# Mutating an antibody Fv against a protein adenylyltransferase

Target protein adenylyltransferase: MKFGIDDLKLKSIVDVIKKYSVEKAVIFGSRARGDYKKTSDIDIAIYSKELNDKELNLLTNELYELDIIYKIDLLEYYRLSKNSLKEKIELEGIRIV

Starting Fv, numbered sequentially along each chain: VH: QVQLQQSDAELVKPGASVKISCKASGYTSPDYIIHWAKQKPEQGLEWIGYIYTGEGVTKYNEKFKGKATLTADKSSSTAYMQLNSLTSEDSAVYFCKRKGYAHWGQGTTLTVSS VL: DIQMTQSPASLSVSVGETVTITCRASENIKGVLAWYQQKQGKSPQLLVYAASALKDGVPSRFSGSGSGTQYSLKINSLQSEDFGSYYCQHMDDNILTFGGGTRLEIK

Predicted starting complex, target first:
């Protein structure tokens, strides 16, 4: 169990992301730092310049529909405007794809 | 294919309790989320809550706390919803629904008759 | 809590007409929206997910669109089997929110 996430559930997240044209994906935030609570969100950043809005929407919906009780918070790295959030993702991110 | 089979229609008196079942088959994950919804005649759908069968974790719409209790029996792949202290306002069709799959149970009609 | 406002509540139309049903969310829902059709006495059936993705087997005369807070389901060249009720649904943190529904009746 990595990041406090069941191995089968983590695999389902990875498998969904791999269906899309993504350079890499990372878990960041408390689950990457290891200071998460049982109910903490799953913070995911994907790196892809190729996904259009429709494809990003599909990816988001597929992740949200997984049999996972924790909220998944999906961000696309290159679309972020806030440098401090980009730096946090780069500092904390642990690659899953 | 995932299929959800609900228990038969119920006719009950005010003040009674009822337990509606939702048996799942054809699922690919050992642990999954079942949602429940209420629909009064010619009215819209209301979300009641969900149960996660892995740990029995539940979440309820505040409107239904105290009215509905969600449980699951993992060995029989069956989720249950108990409704307490029934009144005519509880007369409705009740659906179960699997998360992640566009599958609904067939519905269970509850009639509370004075 | 996110609220979904669906309109119109009912609509009387003829076969062959084009119908548009709308759902407005109280905040940005990022395209996490599904459309269902429900026939009298039956369970809801998925038509569209992710705002615009048509479920396999759904006729191409159905289409979903929208972003942010505004979403629509369009039915081109309405057929007799399309009469019934329609609902939008949003999901966030495993909380489902349904629109109030649209009853589509034959004129």
């Amino acid at each position: 169990m990595k990041f406090g996430i069941d191995d089968l559930k983590l695999k389902s997240i990875v498998d969904v992301i791999k269906k899309y044209s993504v350079e890499k994906a990372v878990i960041f935030g408390s689950r990457a730092r290891g200071d998460y609570k049982k109910t903490s969100d799953i913070d995911i950043a994907i790196y892809s310049k190729e996904l259009n809005d429709k494809e990003l929407n599909l990816l988001t919906n597929e992740l949200y529909e997984l049999d996972i009780i924790y909220k998944i918070d999906l961000l696309e790295y290159y679309r972020l405007s806030k440098n401090s959030l980009k730096e946090k993702i780069e500092l904390e991110g642990i690659r899953i794809v | 294919q995932v299929q959800l089979q609900q228990s038969d229609a119920e006719l009950v008196k005010p003040g009674a309790s009822v337990k509606i079942s939702c048996k799942a088959s054809g699922y690919t994950s050992p642990d999954y989320i079942i949602h429940w919804a209420k629909q009064k005649p010619e009215q819209g759908l209301e979300w009641i809550g969900y149960i996660y069968t892995g740990e029995g974790v539940t979440k309820y719409n505040e409107k239904f706390k105290g009215k509905a209790t969600l449980t699951a029996d993992k060995s029989s792949s069956t989720a249950y919803m108990q409704l307490n202290s029934l009144t005519s306002e509880d007369s409705a069709v009740y659906f179960c629904k699997r998360k992640g799959y566009a599958h609904w149970g067939q519905g269970t009609t509850l009639t509370v008759s004075s | 809590d996110i609220q979904m406002t669906q309109s119109p509540a009912s609509l009387s139309v003829s076969v062959g007409e084009t119908v548009t049903i709308t759902c407005r969310a109280s905040e940005n829902i990022k395209g996490v929206l599904a459309w269902y059709q429900q026939k009298q006495g039956k369970s809801p059936q998925l038509l569209v997910y992710a705002a615009s993705a048509l479920k396999d087997g759904v006729p191409s005369r159905f289409s979903g669109s929208g972003s942010g807070t505004q979403y629509s389901l369009k039915i081109n060249s309405l057929q007799s089997e399309d009469f019934g009720s329609y609902y939008c649904q949003h999901m966030d943190d495993n909380i489902l929110t349904f629109g109030g529904g649209t009853r589509l009746e034959i004129k």

All structures and effects on binding here are computed, not measured.

## 1. VH K99R and VL D93E

VH Lys99 hydrogen-bonds to the target backbone at Tyr64, Leu66 and Ile68, while VL Asp93 rests against target Lys71. By the model's reckoning, this mutant binds more weakly than the parent sequence. Arg99 keeps those bonds but loses packing against Glu65 and Leu66, Glu93 finds no lasting contact, and VL Asp92's salt bridge to Lys71 disappears. Either longer side chain may fit poorly.

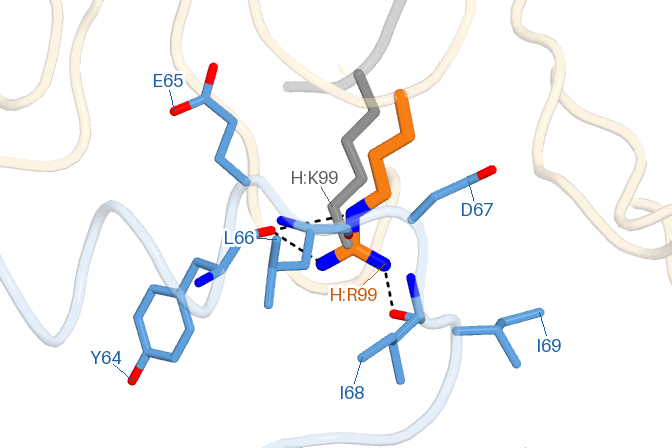
VH K99R near target Tyr64 to Ile69, with the old side chain gray, the new one orange and target residues blue. Each close-up shows one of several predicted models, with close polar atoms joined by dashes; some don't hold up in repeat predictions, and the text doesn't count them.

## 2. VL Y49K/A50L

Framework Tyr49 grazes target Leu58, and Ala50 sits against Leu58 and Asn61, its backbone bonded to Asn57. Predicted binding is far weaker than the parent's. The model cannot place this mutant reliably, so its contacts are unknown, though leucine might crowd the target helix.

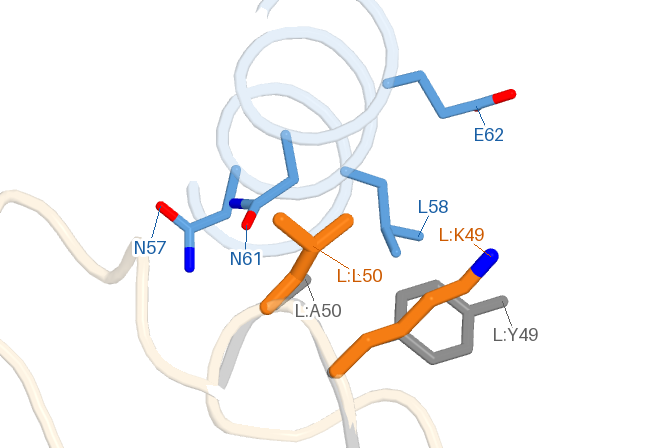
VL Y49K/A50L laid onto the parent's pose, near target Asn57, Leu58, Asn61 and Glu62.

## 3. VL V32R/D92K

Val32 leans on target Tyr64, and Asp92 pairs with target Lys71. Per the model, the mutations probably leave affinity about unchanged. Arg32 meets Asn61, Lys92 brushes Tyr64, and VL Met91 gains Glu65. Even charge reversal is tolerated here, suggesting that the salt bridge is dispensable.

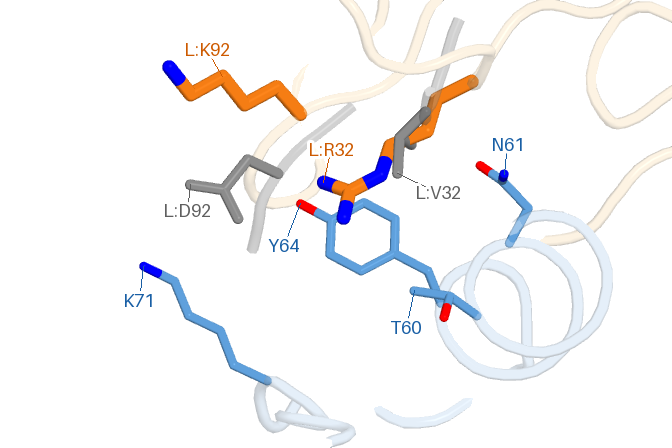
VL V32R/D92K near target Thr60, Asn61, Tyr64 and Lys71.

## 4. VL G31L/V32P

Gly31's backbone bonds to target Asn61, and Val32 contacts target Tyr64. The computed effect on binding is roughly nil. Leu31 takes over Tyr64 while Pro32 lies against Asn57 and Asn61, so the new packing may offset the lost bond.

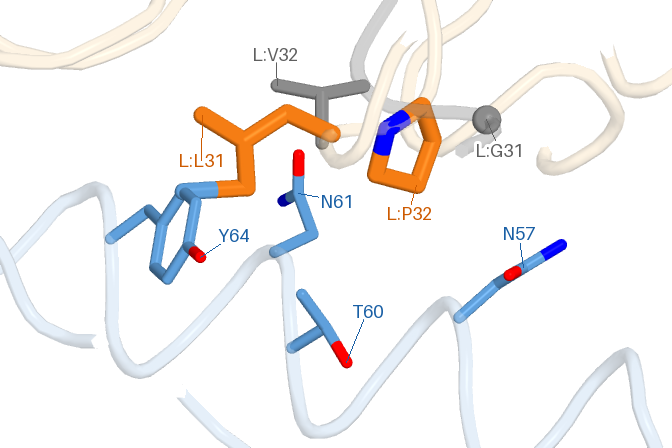
VL G31L/V32P near target Asn57, Thr60, Asn61 and Tyr64.

## 5. VL A51Y/S52R

Ala51 and Ser52 only skim target Asn57 and Lys54, respectively. Versus the parent, this mutant is expected to bind about equally well. Tyr51 reaches Asn57 and Arg52 lies along Lys54, but repulsion between the positive charges may cancel any gain. VH Val57 also loses target Ile69.

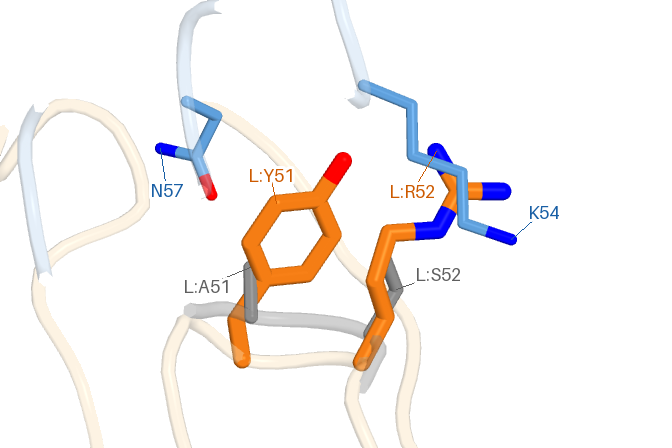
VL A51Y/S52R near target Lys54 and Asn57.

## 6. VH Y32R/E55D

Tyr32 has glancing contact with target Asp67, as Glu55 does with target Lys38 and Ile69. The model rates this mutant about as good a binder as the parent. Arg32 forms no salt bridge with Asp67 and the shorter Asp55 falls away from the target, so both positions look peripheral.

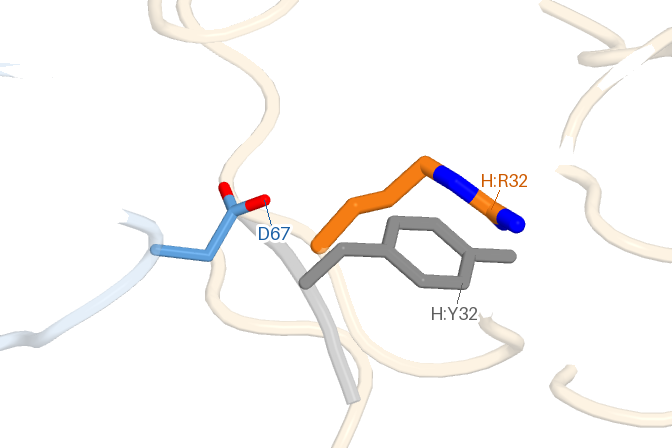
VH Y32R near target Asp67.

## 7. VH Y32N/G100P

Tyr32 grazes target Asp67, and Gly100 in CDR-H3 grazes target Glu65. Modelled binding comes out weaker than the parent's. Both contacts stay faint and offer no explanation, although proline could restrict the loop's backbone.

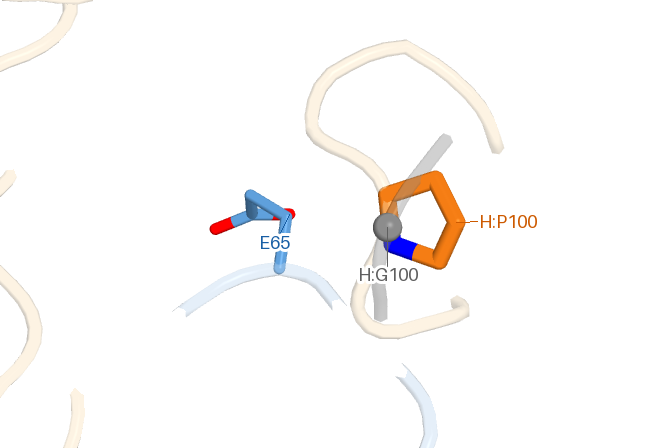
VH G100P near target Glu65.

## 8. VH Y32L and VL N94W

VH Tyr32 sits at the edge of target Asp67, while VL Asn94 hydrogen-bonds to the target backbone at Ile68 and Ile69. These mutations are predicted to cut affinity sharply. Leu32 stays marginal. Trp94 covers Ile69 and Tyr70 and keeps the Ile69 bond, but the Ile68 bond goes, as does VL Asp92 and Asp93's hold on Lys71. The bulky indole plausibly disturbs CDR-L3.

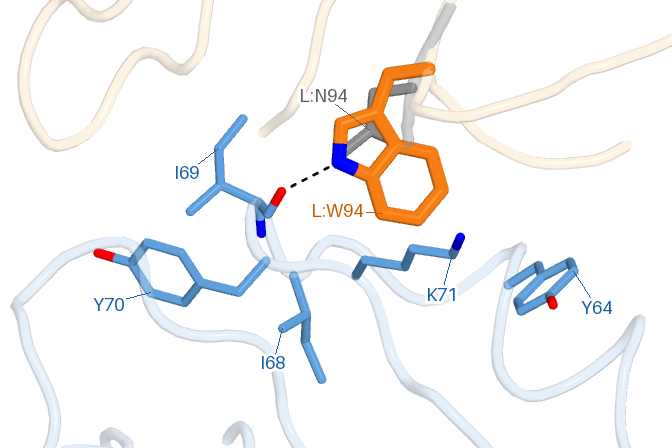
VL N94W near target Tyr64 and Ile68 to Lys71.

## 9. VH Y50F and VL M91Q/D93N

VH Tyr50 skims target Ile69, while VL Met91 and Asp93 rest on target Tyr64 and Lys71. The computed effect is favorable, and this becomes the parent sequence. Phe50 settles against Ile69, and Gln91 and Asn93 bond to the backbone of Tyr64 and Lys71, respectively. Neutral amides can donate hydrogen bonds to exposed carbonyls, which may help, but the three mutations cannot be credited separately.

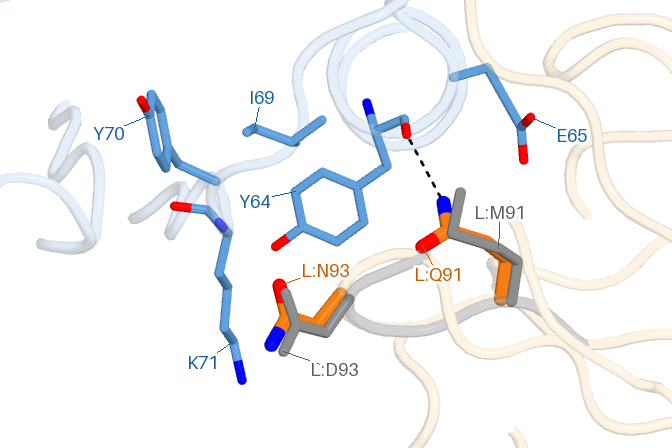
VL M91Q/D93N near target Tyr64, Glu65, Ile69, Tyr70 and Lys71.

## 10. VH Y52I and VL S52T

VH Tyr52 spans target Lys9 and Ile69, while VL Ser52 just reaches target Lys54. Against the new parent, this mutant is expected to bind far worse. Ile52 retains only Ile69, and Thr52 grazes Leu58. The pose shifts, separating VH Ile33 from Asp67 and VH Val57 from Ile69, so the ring may have been bracing this region.

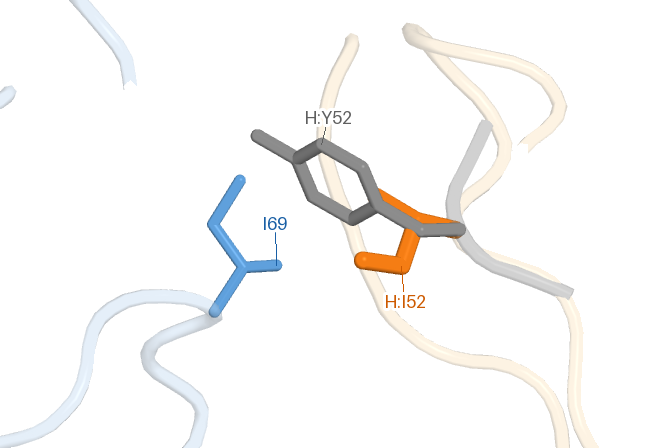
VH Y52I near target Ile69, with the old binder laid onto the new pose.

## 11. VH R98G and VL V32P

VH Arg98 forms a salt bridge with target Asp67, and VL Val32 contacts target Tyr64. The model makes this a weaker binder than the parent. Gly98 loses the target, while Pro32 touches Asn61 and Tyr64. Since mutant 4 tolerated Pro32, albeit alongside Leu31, the missing arginine is the likelier cause.

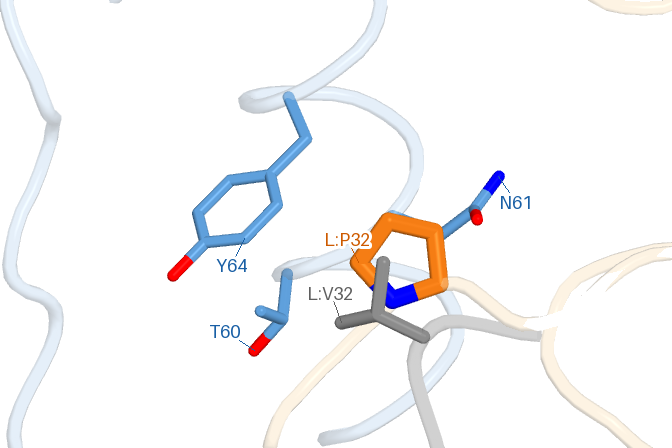
VL V32P near target Thr60, Asn61 and Tyr64.

## 12. VH Y52K and VL G31E

VH Tyr52 lies against target Lys9 and Ile69, and VL Gly31's backbone bonds to target Asn61. Predicted binding falls far below the parent's. Glu31 bonds to Asn57, but Lys52 hardly reaches Ile69, and VH Ile33 and Val57 lose the same contacts as in mutant 10. That repetition points to the tyrosine, though neither mutant isolates it.

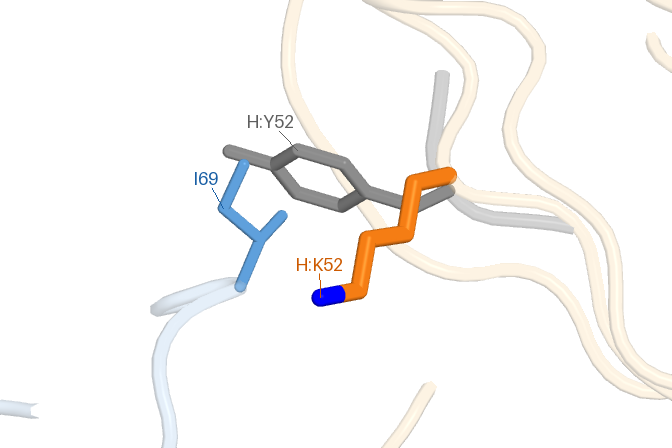
VH Y52K near target Ile69, with the old binder laid onto the new pose.

## 13. VH G100Q/Y101F

Gly100 now makes a backbone bond to target Glu65, and Tyr101 brushes target Asn61. Per the model, the pair probably boosts affinity, so it joins the parent sequence. Gln100 lies against Leu66 and Asp67 and hydrogen-bonds to the latter, while Phe101 makes no persistent contact. Glutamine's reach and polar tip look the likelier source of the gain, which comes despite losing VL Asp92's salt bridge.

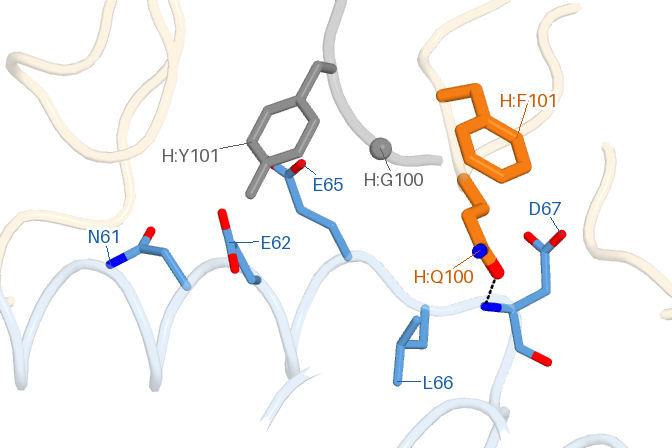
VH G100Q/Y101F near target Asn61, Glu62, Glu65, Leu66 and Asp67.

## 14. VH Q100G and VL V32I

VH Gln100 engages target Leu66 and Asp67, and VL Val32 sits on target Tyr64. The computed effect on binding is unfavorable. Gly100 returns to its backbone bond with Glu65, while Ile32 keeps Tyr64 and adds Thr60. This supports a role for glutamine, although Ile32 could share the blame.

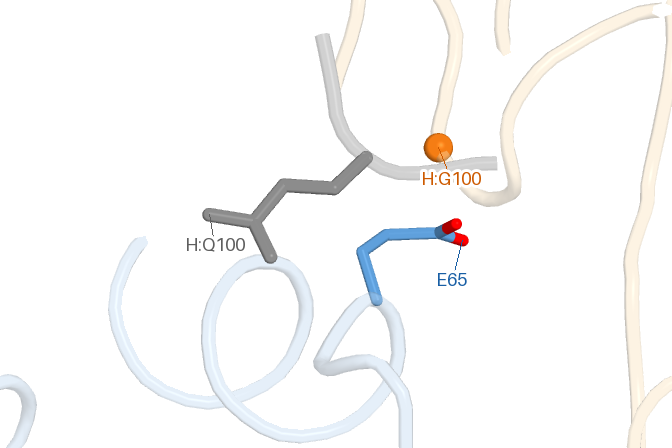
VH Q100G near target Glu65, with the old binder laid onto the new pose.

## 15. VH V57Y and VL L33Y

VH Val57 contacts target Ile69, and VL Leu33 skims target Asn61. This mutant is expected to bind better than the parent and replaces it. Tyr57 stays on Ile69, perhaps covering it more fully, while VL Tyr33 has no stable target contact. VH Tyr52 gains a bond to Lys9 as VH Asp31 loses one, and VH Gln100 now bonds to Asn61 and Glu65, so the benefit may be partly indirect.

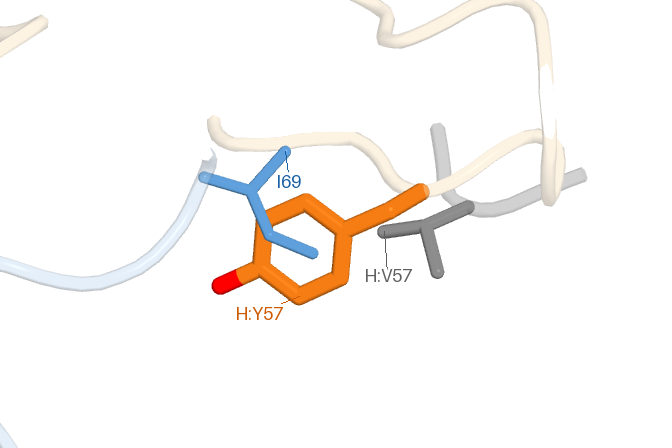
VH V57Y near target Ile69.

## 16. VH I33D and VL N93Q

VH Ile33 rests on target Asp67 and bonds to it through its own backbone. VL Asn93 contacts target Tyr64, Lys71 and Ile72, bonding to Ile72's backbone. The model predicts a far weaker binder. Gln93 keeps those contacts and adds a bond to Tyr70's backbone, but Asp33 puts negative charge beside Asp67, and VH Gln100 loses its bonds to Asn61 and Glu65. Repulsion is the likeliest explanation.

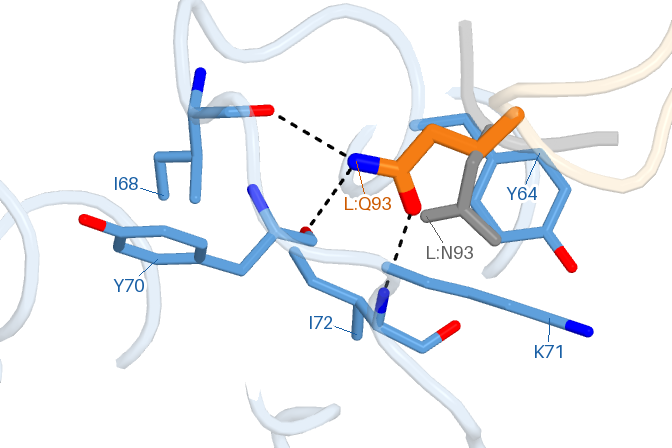
VL N93Q near target Tyr64, Ile68, Tyr70, Lys71 and Ile72.

## 17. VL G31S/Y49N/S52N

Tyr49 leans on target Leu58, while Gly31 and Ser52 graze target Tyr64 and Lys54. Modelled binding is weaker than the parent's. All three replacements touch the target only lightly, and the bonds gained in mutant 15 disappear. Losing the aromatic cover on Leu58 may contribute.

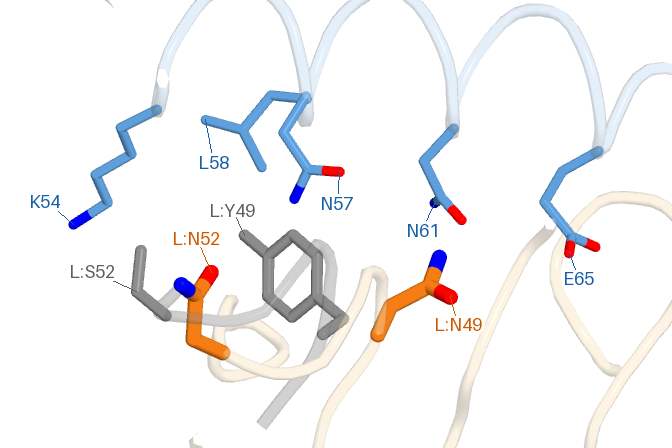
VL Y49N/S52N near target Lys54, Asn57, Leu58, Asn61 and Glu65.

## The resulting design and what the target wants

The best design is mutant 15, carrying VH Y50F/V57Y/G100Q/Y101F and VL L33Y/M91Q/D93N. It is predicted to bind far better than the starting Fv, with a confidently modelled interface.

Final sequence: VH: QVQLQQSDAELVKPGASVKISCKASGYTSPDYIIHWAKQKPEQGLEWIGFIYTGEGYTKYNEKFKGKATLTADKSSSTAYMQLNSLTSEDSAVYFCKRKQFAHWGQGTTLTVSS VL: DIQMTQSPASLSVSVGETVTITCRASENIKGVYAWYQQKQGKSPQLLVYAASALKDGVPSRFSGSGSGTQYSLKINSLQSEDFGSYYCQHQDNNILTFGGGTRLEIK

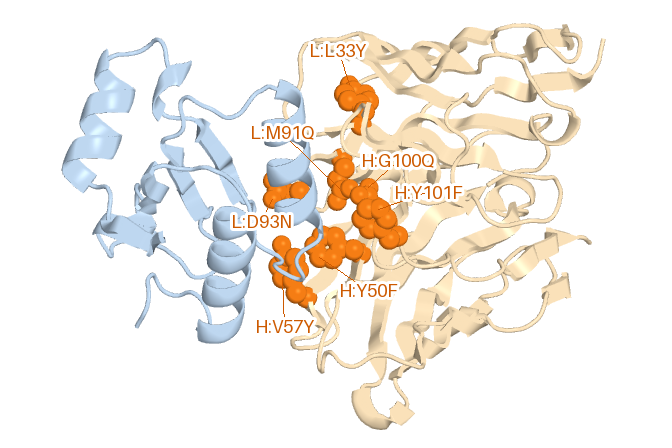
The final complex, with the target pale blue, the binder pale orange and side chains that differ from the start as orange spheres.

The predictions favor aromatics at VH 50, 52 and 57 around target Ile69, with Tyr52 also reaching Lys9. Target Asp67 suits a positive VH Arg98 and a nonpolar VH Ile33. Neutral amides do well at VH 100, facing target Asn61 and Glu65, and at VL 91, 93 and 94, along target Tyr64 and the backbone from Ile68 to Ile72. Against target Leu58, the favored arrangement keeps aromatic VL Tyr49 beside small VL Ala50, while VL 32 and 92 appear more forgiving.

The predictions argue against an acid beside target Asp67, great bulk at VL 94, and giving up VH Tyr52, VH Arg98 or VL Tyr49. Every mutant combines mutations, so these preferences remain inferences.